# Mutating a nanobody against a DUF952 protein

The target is a DUF952 domain-containing protein from Oculatella sp. LEGE 06141: MGLIIHIAHPEHWQTAQTQGEYRPEGLEVEGFIHCSTVEQVIQVANAFYRGQHGLVLLVIDMERVRSPIKVEPPIHPNPEQADSVAEEQYPHIYGSLNLDAIVQVVDFSPNANGTFTLPAALKSV

The starting nanobody, numbered sequentially along its chain, is: QVQLVESGGGSVQAGGSLRLSCVASGDIGRINAMGWFRQAPGKEREGVAALSTLLGETYYADSVKGRFTVSLDNAKNTVYLQMNSLKPEDTALYYCAAARFVRAGRIDPSDYQYWGQGTQVTVSA

The predicted pose of the binder on its target:
Amino acid sequence: MGLIIHIAHPEHWQTAQTQGEYRPEGLEVEGFIHCSTVEQVIQVANAFYRGQHGLVLLVIDMERVRSPIKVEPPIHPNPEQADSVAEEQYPHIYGSLNLDAIVQVVDFSPNANGTFTLPAALKSV
Amino acid sequence: QVQLVESGGGSVQAGGSLRLSCVASGDIGRINAMGWFRQAPGKEREGVAALSTLLGETYYADSVKGRFTVSLDNAKNTVYLQMNSLKPEDTALYYCAAARFVRAGRIDPSDYQYWGQGTQVTVSA
């Protein structure tokens, strides 16, 4: 089963439900939507989303996504990790995300110290 | 267009059991959640049980945990609600509903787009 995860801001997700497609601000700036595997999502959250409340995880079935998906290195690598570690690859969606590809929505809140842990709903994915 | 048809309602004494069925038809390929809701006279519609049709995960209202079981027969496009140890408080009109995505941990009517007409369950003391 080809599932990928996107960390969404609440306002972008709310807008998508009204407009019928998901087009976060980063899509217009970078040209693609950032996604992760279930094994990658927490490291991404802790690197880039620490302390942010109200987020949701969009669980996406890759087979249902209409826009092209490319598995490739991140455009914002962590320079401290680049010296000795092979580049990790992430799914990127090149275009808007059709809502019928989203199969699950999971509330995603930080711990008291601002870090994230994997929600129980995703531990069997 | 998705059609949902409930059956299996009826009258039973407290402590008894009933099994509700909901047959889904039409454009069901993009349905990822099915659930049961109920509405007693003078009360708001509330979530009872829900199931991810793709992921197989189930969710229950606290008031029915341990007594009710939701299940899916994919071959028949049928969701079931097995209701055991029924109480007078379970008396309600029970609705089958379907949604494009499952909301993990919550069974909220606003997430569901398709609804059946309902089947009455009456539990006498």

The site centres on the target strand V103–D107. The nanobody's CDR3 pairs with it through backbone hydrogen bonds, flanked by CDR1 and CDR2. Every structure and binding outcome here is computed, and none is measured. Each candidate is compared with the working design, the best so far.

## L55Y

How does L55Y in CDR2 affect binding?

Result: Binding is predicted to fall. L55 packs against target Q104, whereas the tyrosine candidate has no reliable pose. Its bulk or its hydroxyl may fit poorly here.

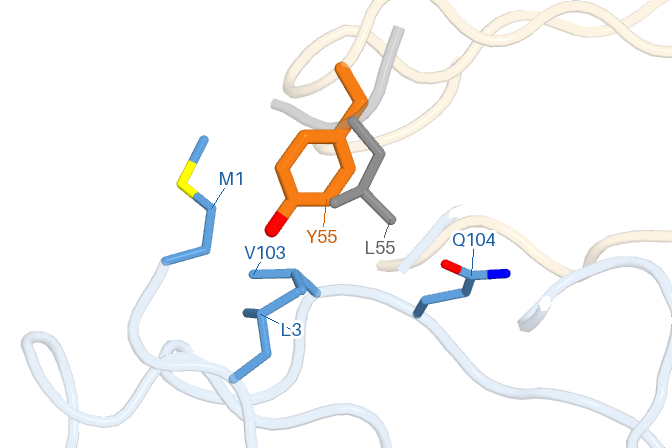
L55Y near target V103 and Q104, with the old side chain gray, the new one orange and target residues blue. Here and below, any dashes link polar atoms that lie close in one sampled model; the description keeps to bonds found in a majority of the models.

## L55S and A104F

What do L55S in CDR2 and A104F in CDR3 do to affinity?

Result: Predicted affinity decreases. Originally, L55 meets target Q104, while A104 hydrogen-bonds to the target V105 backbone and rests on V106. The candidate's placement is uncertain. Serine may offer too little surface, or phenylalanine may crowd the paired strands.

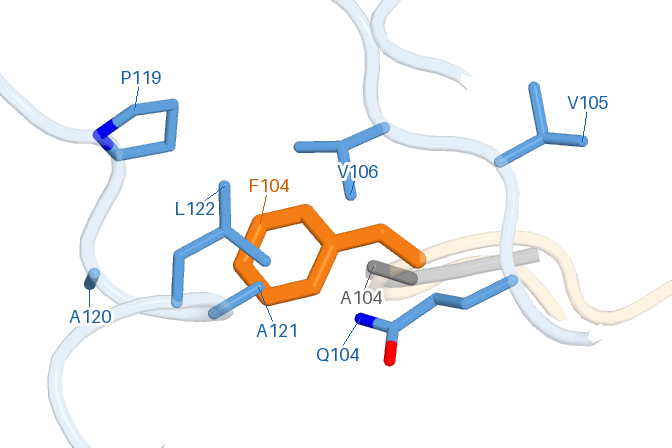
A104F overlaid on the earlier pose, near target V105, V106 and A121.

## Y59N and F101T

Is the nanobody stronger or weaker with Y59N in CDR2 and F101T in CDR3?

Result: Weaker, by prediction. Y59 only grazes target Q104, but F101 covers target W13, V103 and V105. No dependable pose emerges. Losing that ring is the likelier cause, though neither mutation is tested alone.

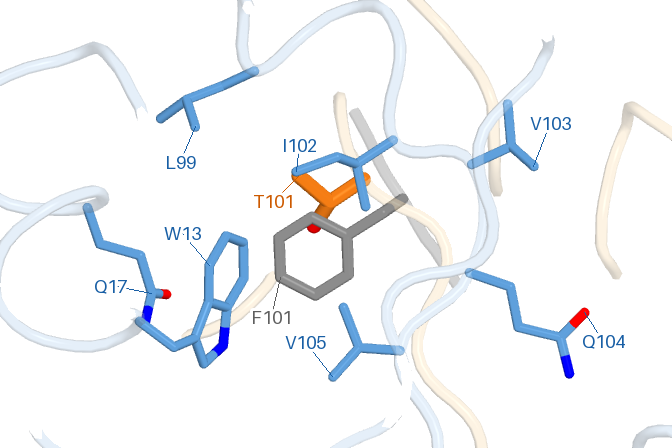
F101T overlaid on the earlier pose, near target W13, V103 and V105.

## L54Q and R106Y

Do L54Q in CDR2 and R106Y in CDR3 strengthen the hold?

Result: No, modelled binding weakens. L54 lies against target M1 and V103, and R106 forms a salt bridge with target D107. The candidate, which cannot be placed confidently, gives up both a hydrophobic side chain and a charge; either could matter.

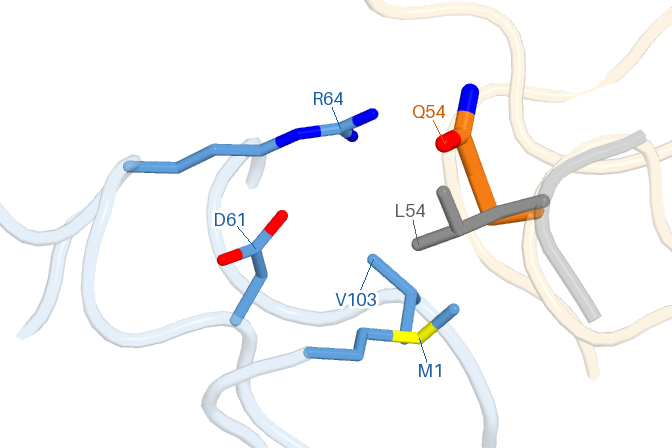
L54Q overlaid on the earlier pose, near target M1, R64 and V103.

## N32L and F101Y

Do N32L in CDR1 and F101Y in CDR3 deserve priority?

Result: Yes, predicted binding rises, and this becomes the working design. L32 keeps asparagine's contact with target V103, now with a nonpolar side chain. Y101 preserves the packing on target W13, V103 and V105 and adds a hydrogen bond to Q17. Either mutation could supply the gain, which comes even as L55 loosens from target Q104.

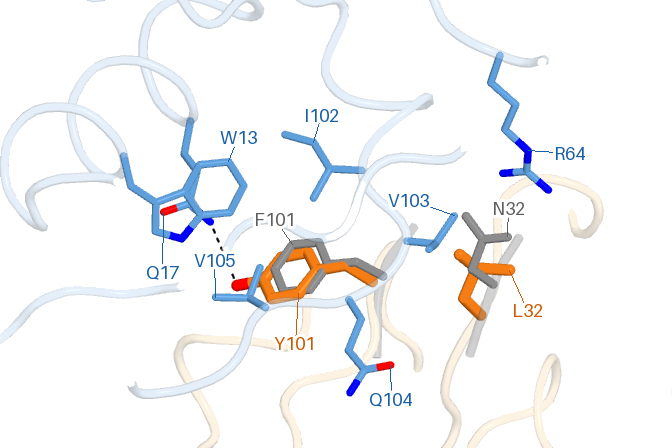
N32L and F101Y near target W13, Q17, V103 and V105.

## L55I

What is the binding consequence of L55I?

Result: Predicted binding is about unchanged, so L55 stays. Leucine now only brushes target Q104, and isoleucine makes no lasting contact. There seems to be little to lose in this exchange.

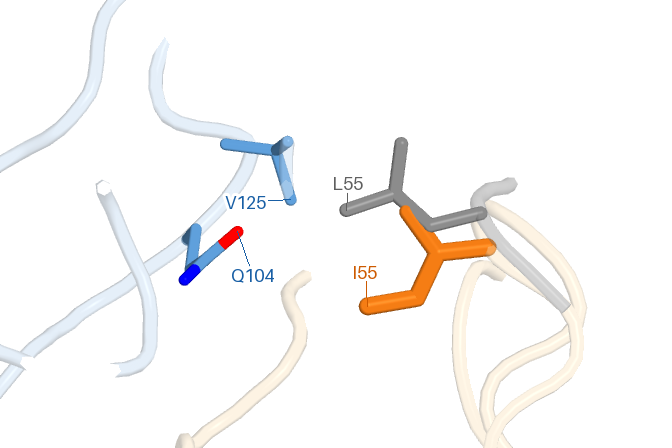
L55I near target Q104 and V125.

## L54R

How does L54R affect affinity?

Result: Computed affinity drops sharply. L54 rests on target V103, while the arginine candidate finds no convincing pose. A charged side chain probably suits this nonpolar contact poorly.

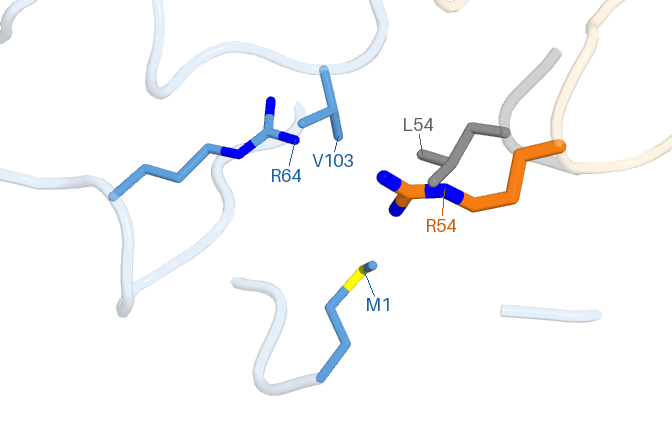
L54R near target M1, R64 and V103.

## R103G and R106L

Do R103G and R106L in CDR3 make a stronger or weaker binder?

Result: A much weaker one is predicted. Both arginines form salt bridges with target D107, and R103 also lies against V105. The replacements can make neither bridge, and the pose becomes unreliable. Glycine may also loosen the loop.

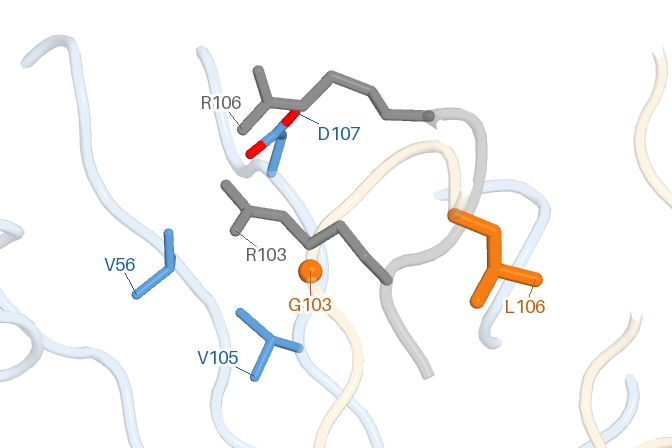
R103G and R106L overlaid on the earlier pose, near target V105 and D107.

## L55F

Does L55F tighten the nanobody's grip?

Result: Yes, predicted binding strengthens greatly, and F55 enters the working design. Phenylalanine packs against target Q104, which leucine hardly reaches. Its broad, flat ring plausibly fills the gap. Tyrosine's earlier loss may therefore reflect its hydroxyl more than its size, although the background differs.

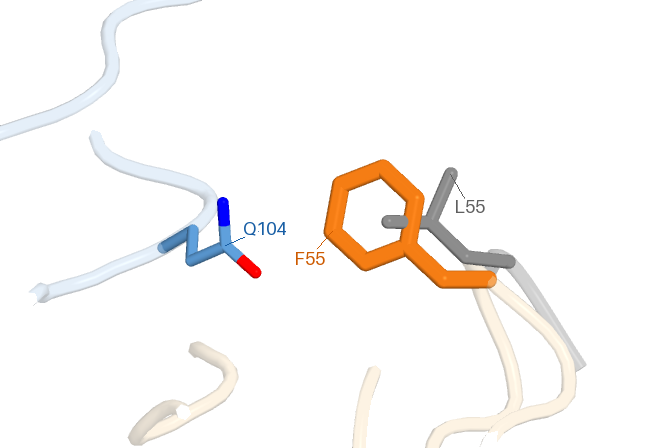
L55F beside target Q104.

## L54R and F55I

Should L54R with F55I be prioritized?

Result: No, expected binding falls steeply. L54 packs on target M1 and V103, and F55 on Q104. Neither replacement keeps a stable contact, so these neighbouring CDR2 positions both appear to disengage.

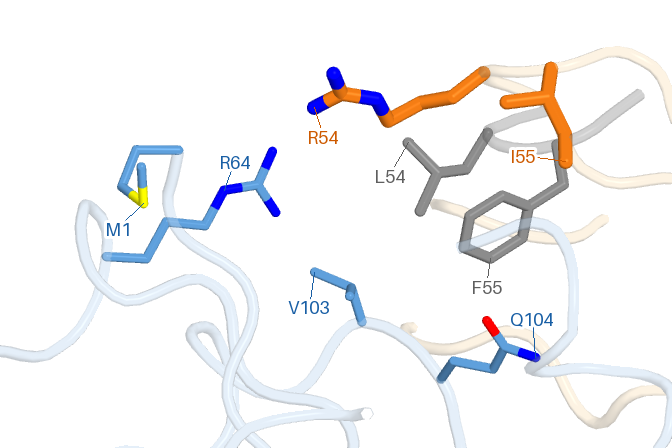
L54R and F55I near target M1, V103 and Q104.

## L32F and A104L

What follows for binding from L32F and A104L?

Result: Modelled binding is greatly reduced. L32 sits on target V103, while A104 nestles against target Q104 and V106 and bonds to the V105 backbone. Enlarging both leaves no trustworthy pose. Crowding is plausible, but the larger residues at 104 have only been tried alongside other mutations.

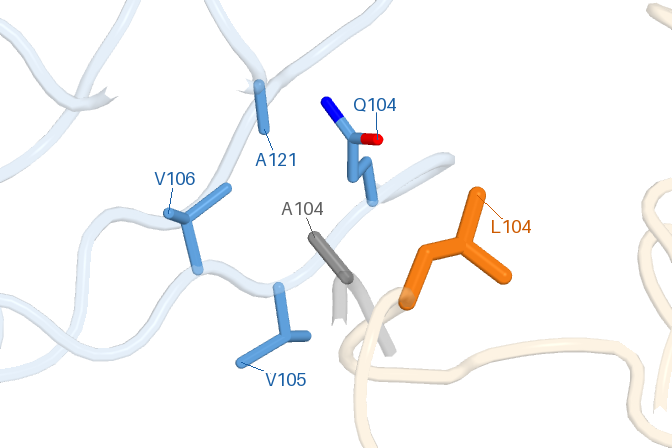
A104L overlaid on the earlier pose, near target Q104, V105 and V106.

## L54R with F55 present

What does L54R do to affinity in this background?

Result: Predicted affinity decreases. Arginine trades leucine's packing on target M1 and V103 for a salt bridge with D61, but also approaches the positive target R64. The bridge apparently cannot repay the lost packing and the repulsion.

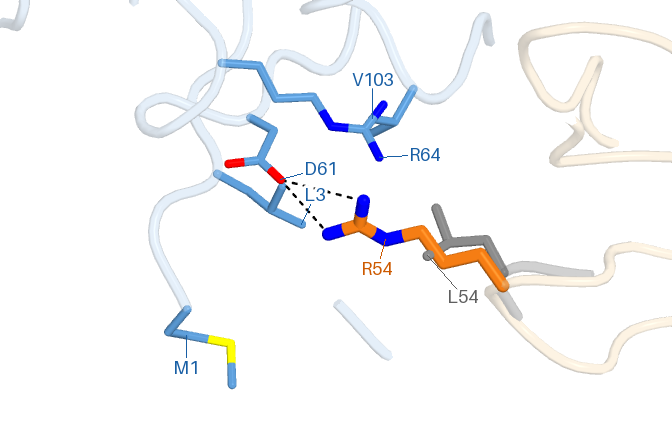
L54R near target M1, D61, R64 and V103.

## R100Y and Y101I

Is the candidate with R100Y and Y101I in CDR3 stronger or weaker?

Result: Far weaker, as modelled. R100 only skims target I102, whereas Y101 covers target W13, V103 and V105 and bonds to Q17. No reliable pose remains. Isoleucine lacks both ring and hydroxyl, making it the likelier cause, though R100Y may contribute.

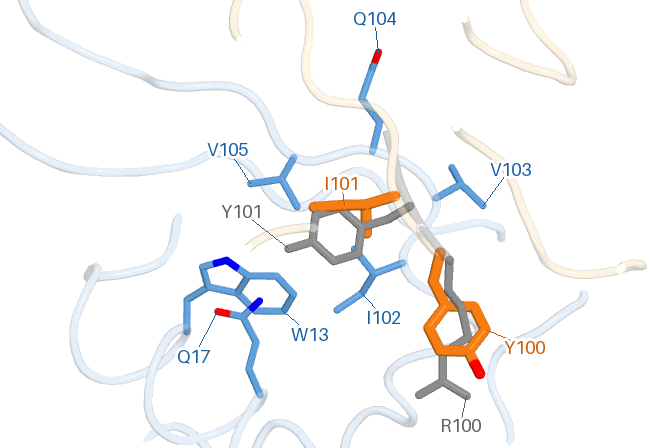
R100Y and Y101I overlaid on the earlier pose, near target W13, Q17 and I102.

## F55Y and R106Y

Do F55Y and R106Y strengthen binding?

Result: No, predicted binding is much weaker. F55 rests on target Q104, and R106 both packs and pairs its charge with target D107. The candidate's pose is unresolved. Each tyrosine has appeared in an earlier losing candidate, and their effects cannot be separated here.

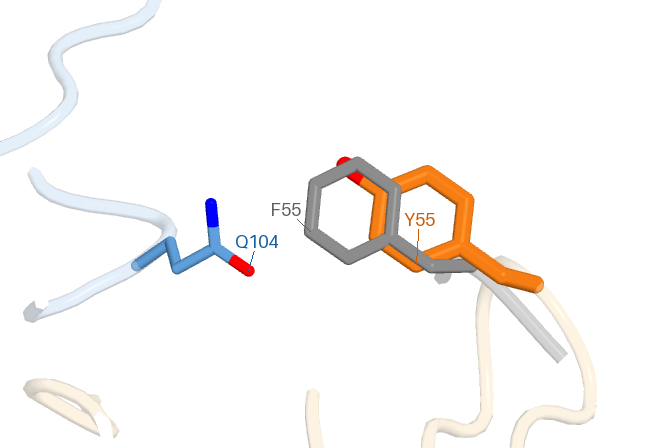
F55Y overlaid on the earlier pose, beside target Q104.

## V102N and S110D

Are V102N and S110D in CDR3 worth prioritizing?

Result: Yes, computed binding rises, and both join the working design. N102 retains valine's backbone bonds to target V103 and V105 and replaces packing on Q104 with a hydrogen bond, a natural pairing for two amides. F55 also gains contact with target L3. Neither S110 nor D110 contacts the target consistently.

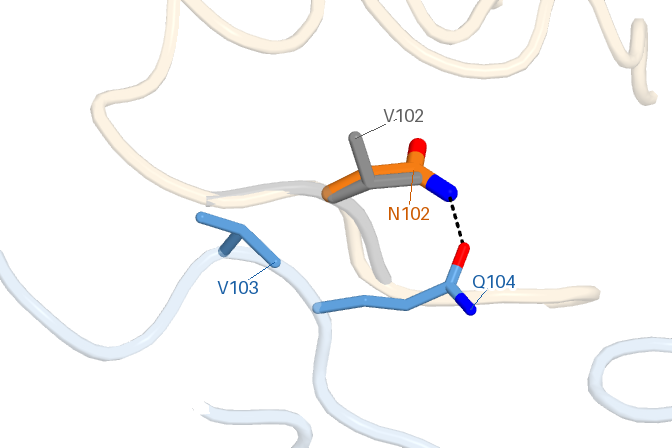
V102N beside target V103 and Q104.

## N102V

What happens to binding with N102V?

Result: Predicted binding is sharply reduced, so N102 stays. Valine keeps the backbone bonds, but the hydrogen bond to target Q104 reverts to packing and F55 loses target L3. Since D110 remains, this isolates the value of asparagine, which may also help position CDR2.

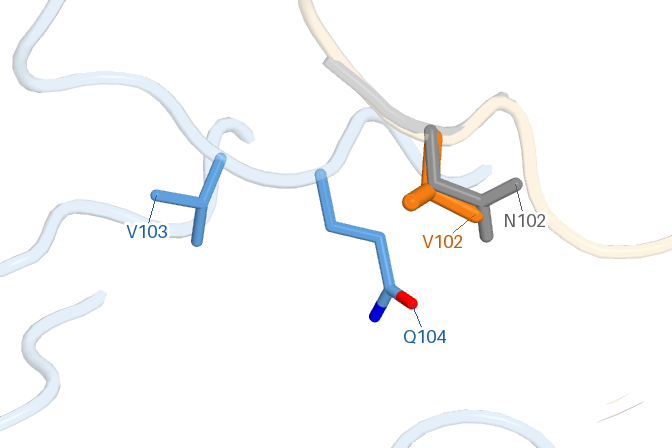
N102V beside target V103 and Q104.

## What this target wants

The best design carries N32L, L55F, F101Y, V102N and S110D. It has a confidently modelled interface and is predicted to bind far better than the starting nanobody.

Its sequence is: QVQLVESGGGSVQAGGSLRLSCVASGDIGRILAMGWFRQAPGKEREGVAALSTLFGETYYADSVKGRFTVSLDNAKNTVYLQMNSLKPEDTALYYCAAARYNRAGRIDPDDYQYWGQGTQVTVSA

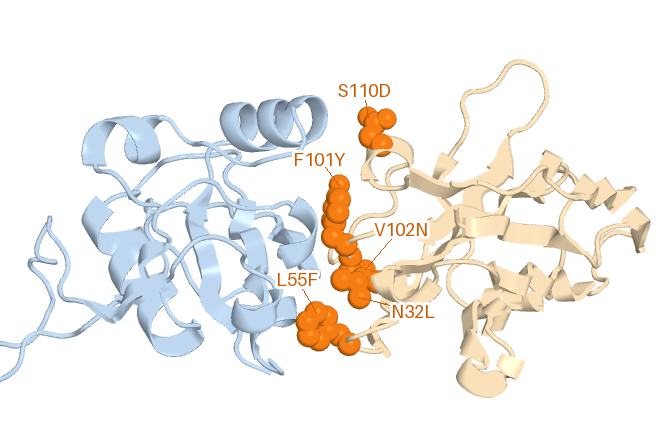
The final complex, with the target pale blue, the nanobody pale orange and side chains that differ from the start as orange spheres.

The predictions favor a CDR3 paired with the target strand through the backbones of binder positions 102 and 104. Single mutations give the clearest support to asparagine at 102, hydrogen-bonding to target Q104; phenylalanine at 55, packing on target L3, V103 and Q104; and leucine at 54, against target M1 and V103.

Paired mutations suggest an aromatic residue at 101 over target W13, V103 and V105, with tyrosine also reaching Q17. They also point to leucine at 32, a small residue at 104, and arginines at 103 and 106 facing target D107. Binder R30 keeps its salt bridge with target D100 but is never varied, and D110 has no demonstrated benefit.

The predictions argue against arginine at 54, tyrosine at 55 and valine at 102. More tentatively, they discourage removing the ring at 101, adding bulk at 104 or stripping the positive charges beside target D107.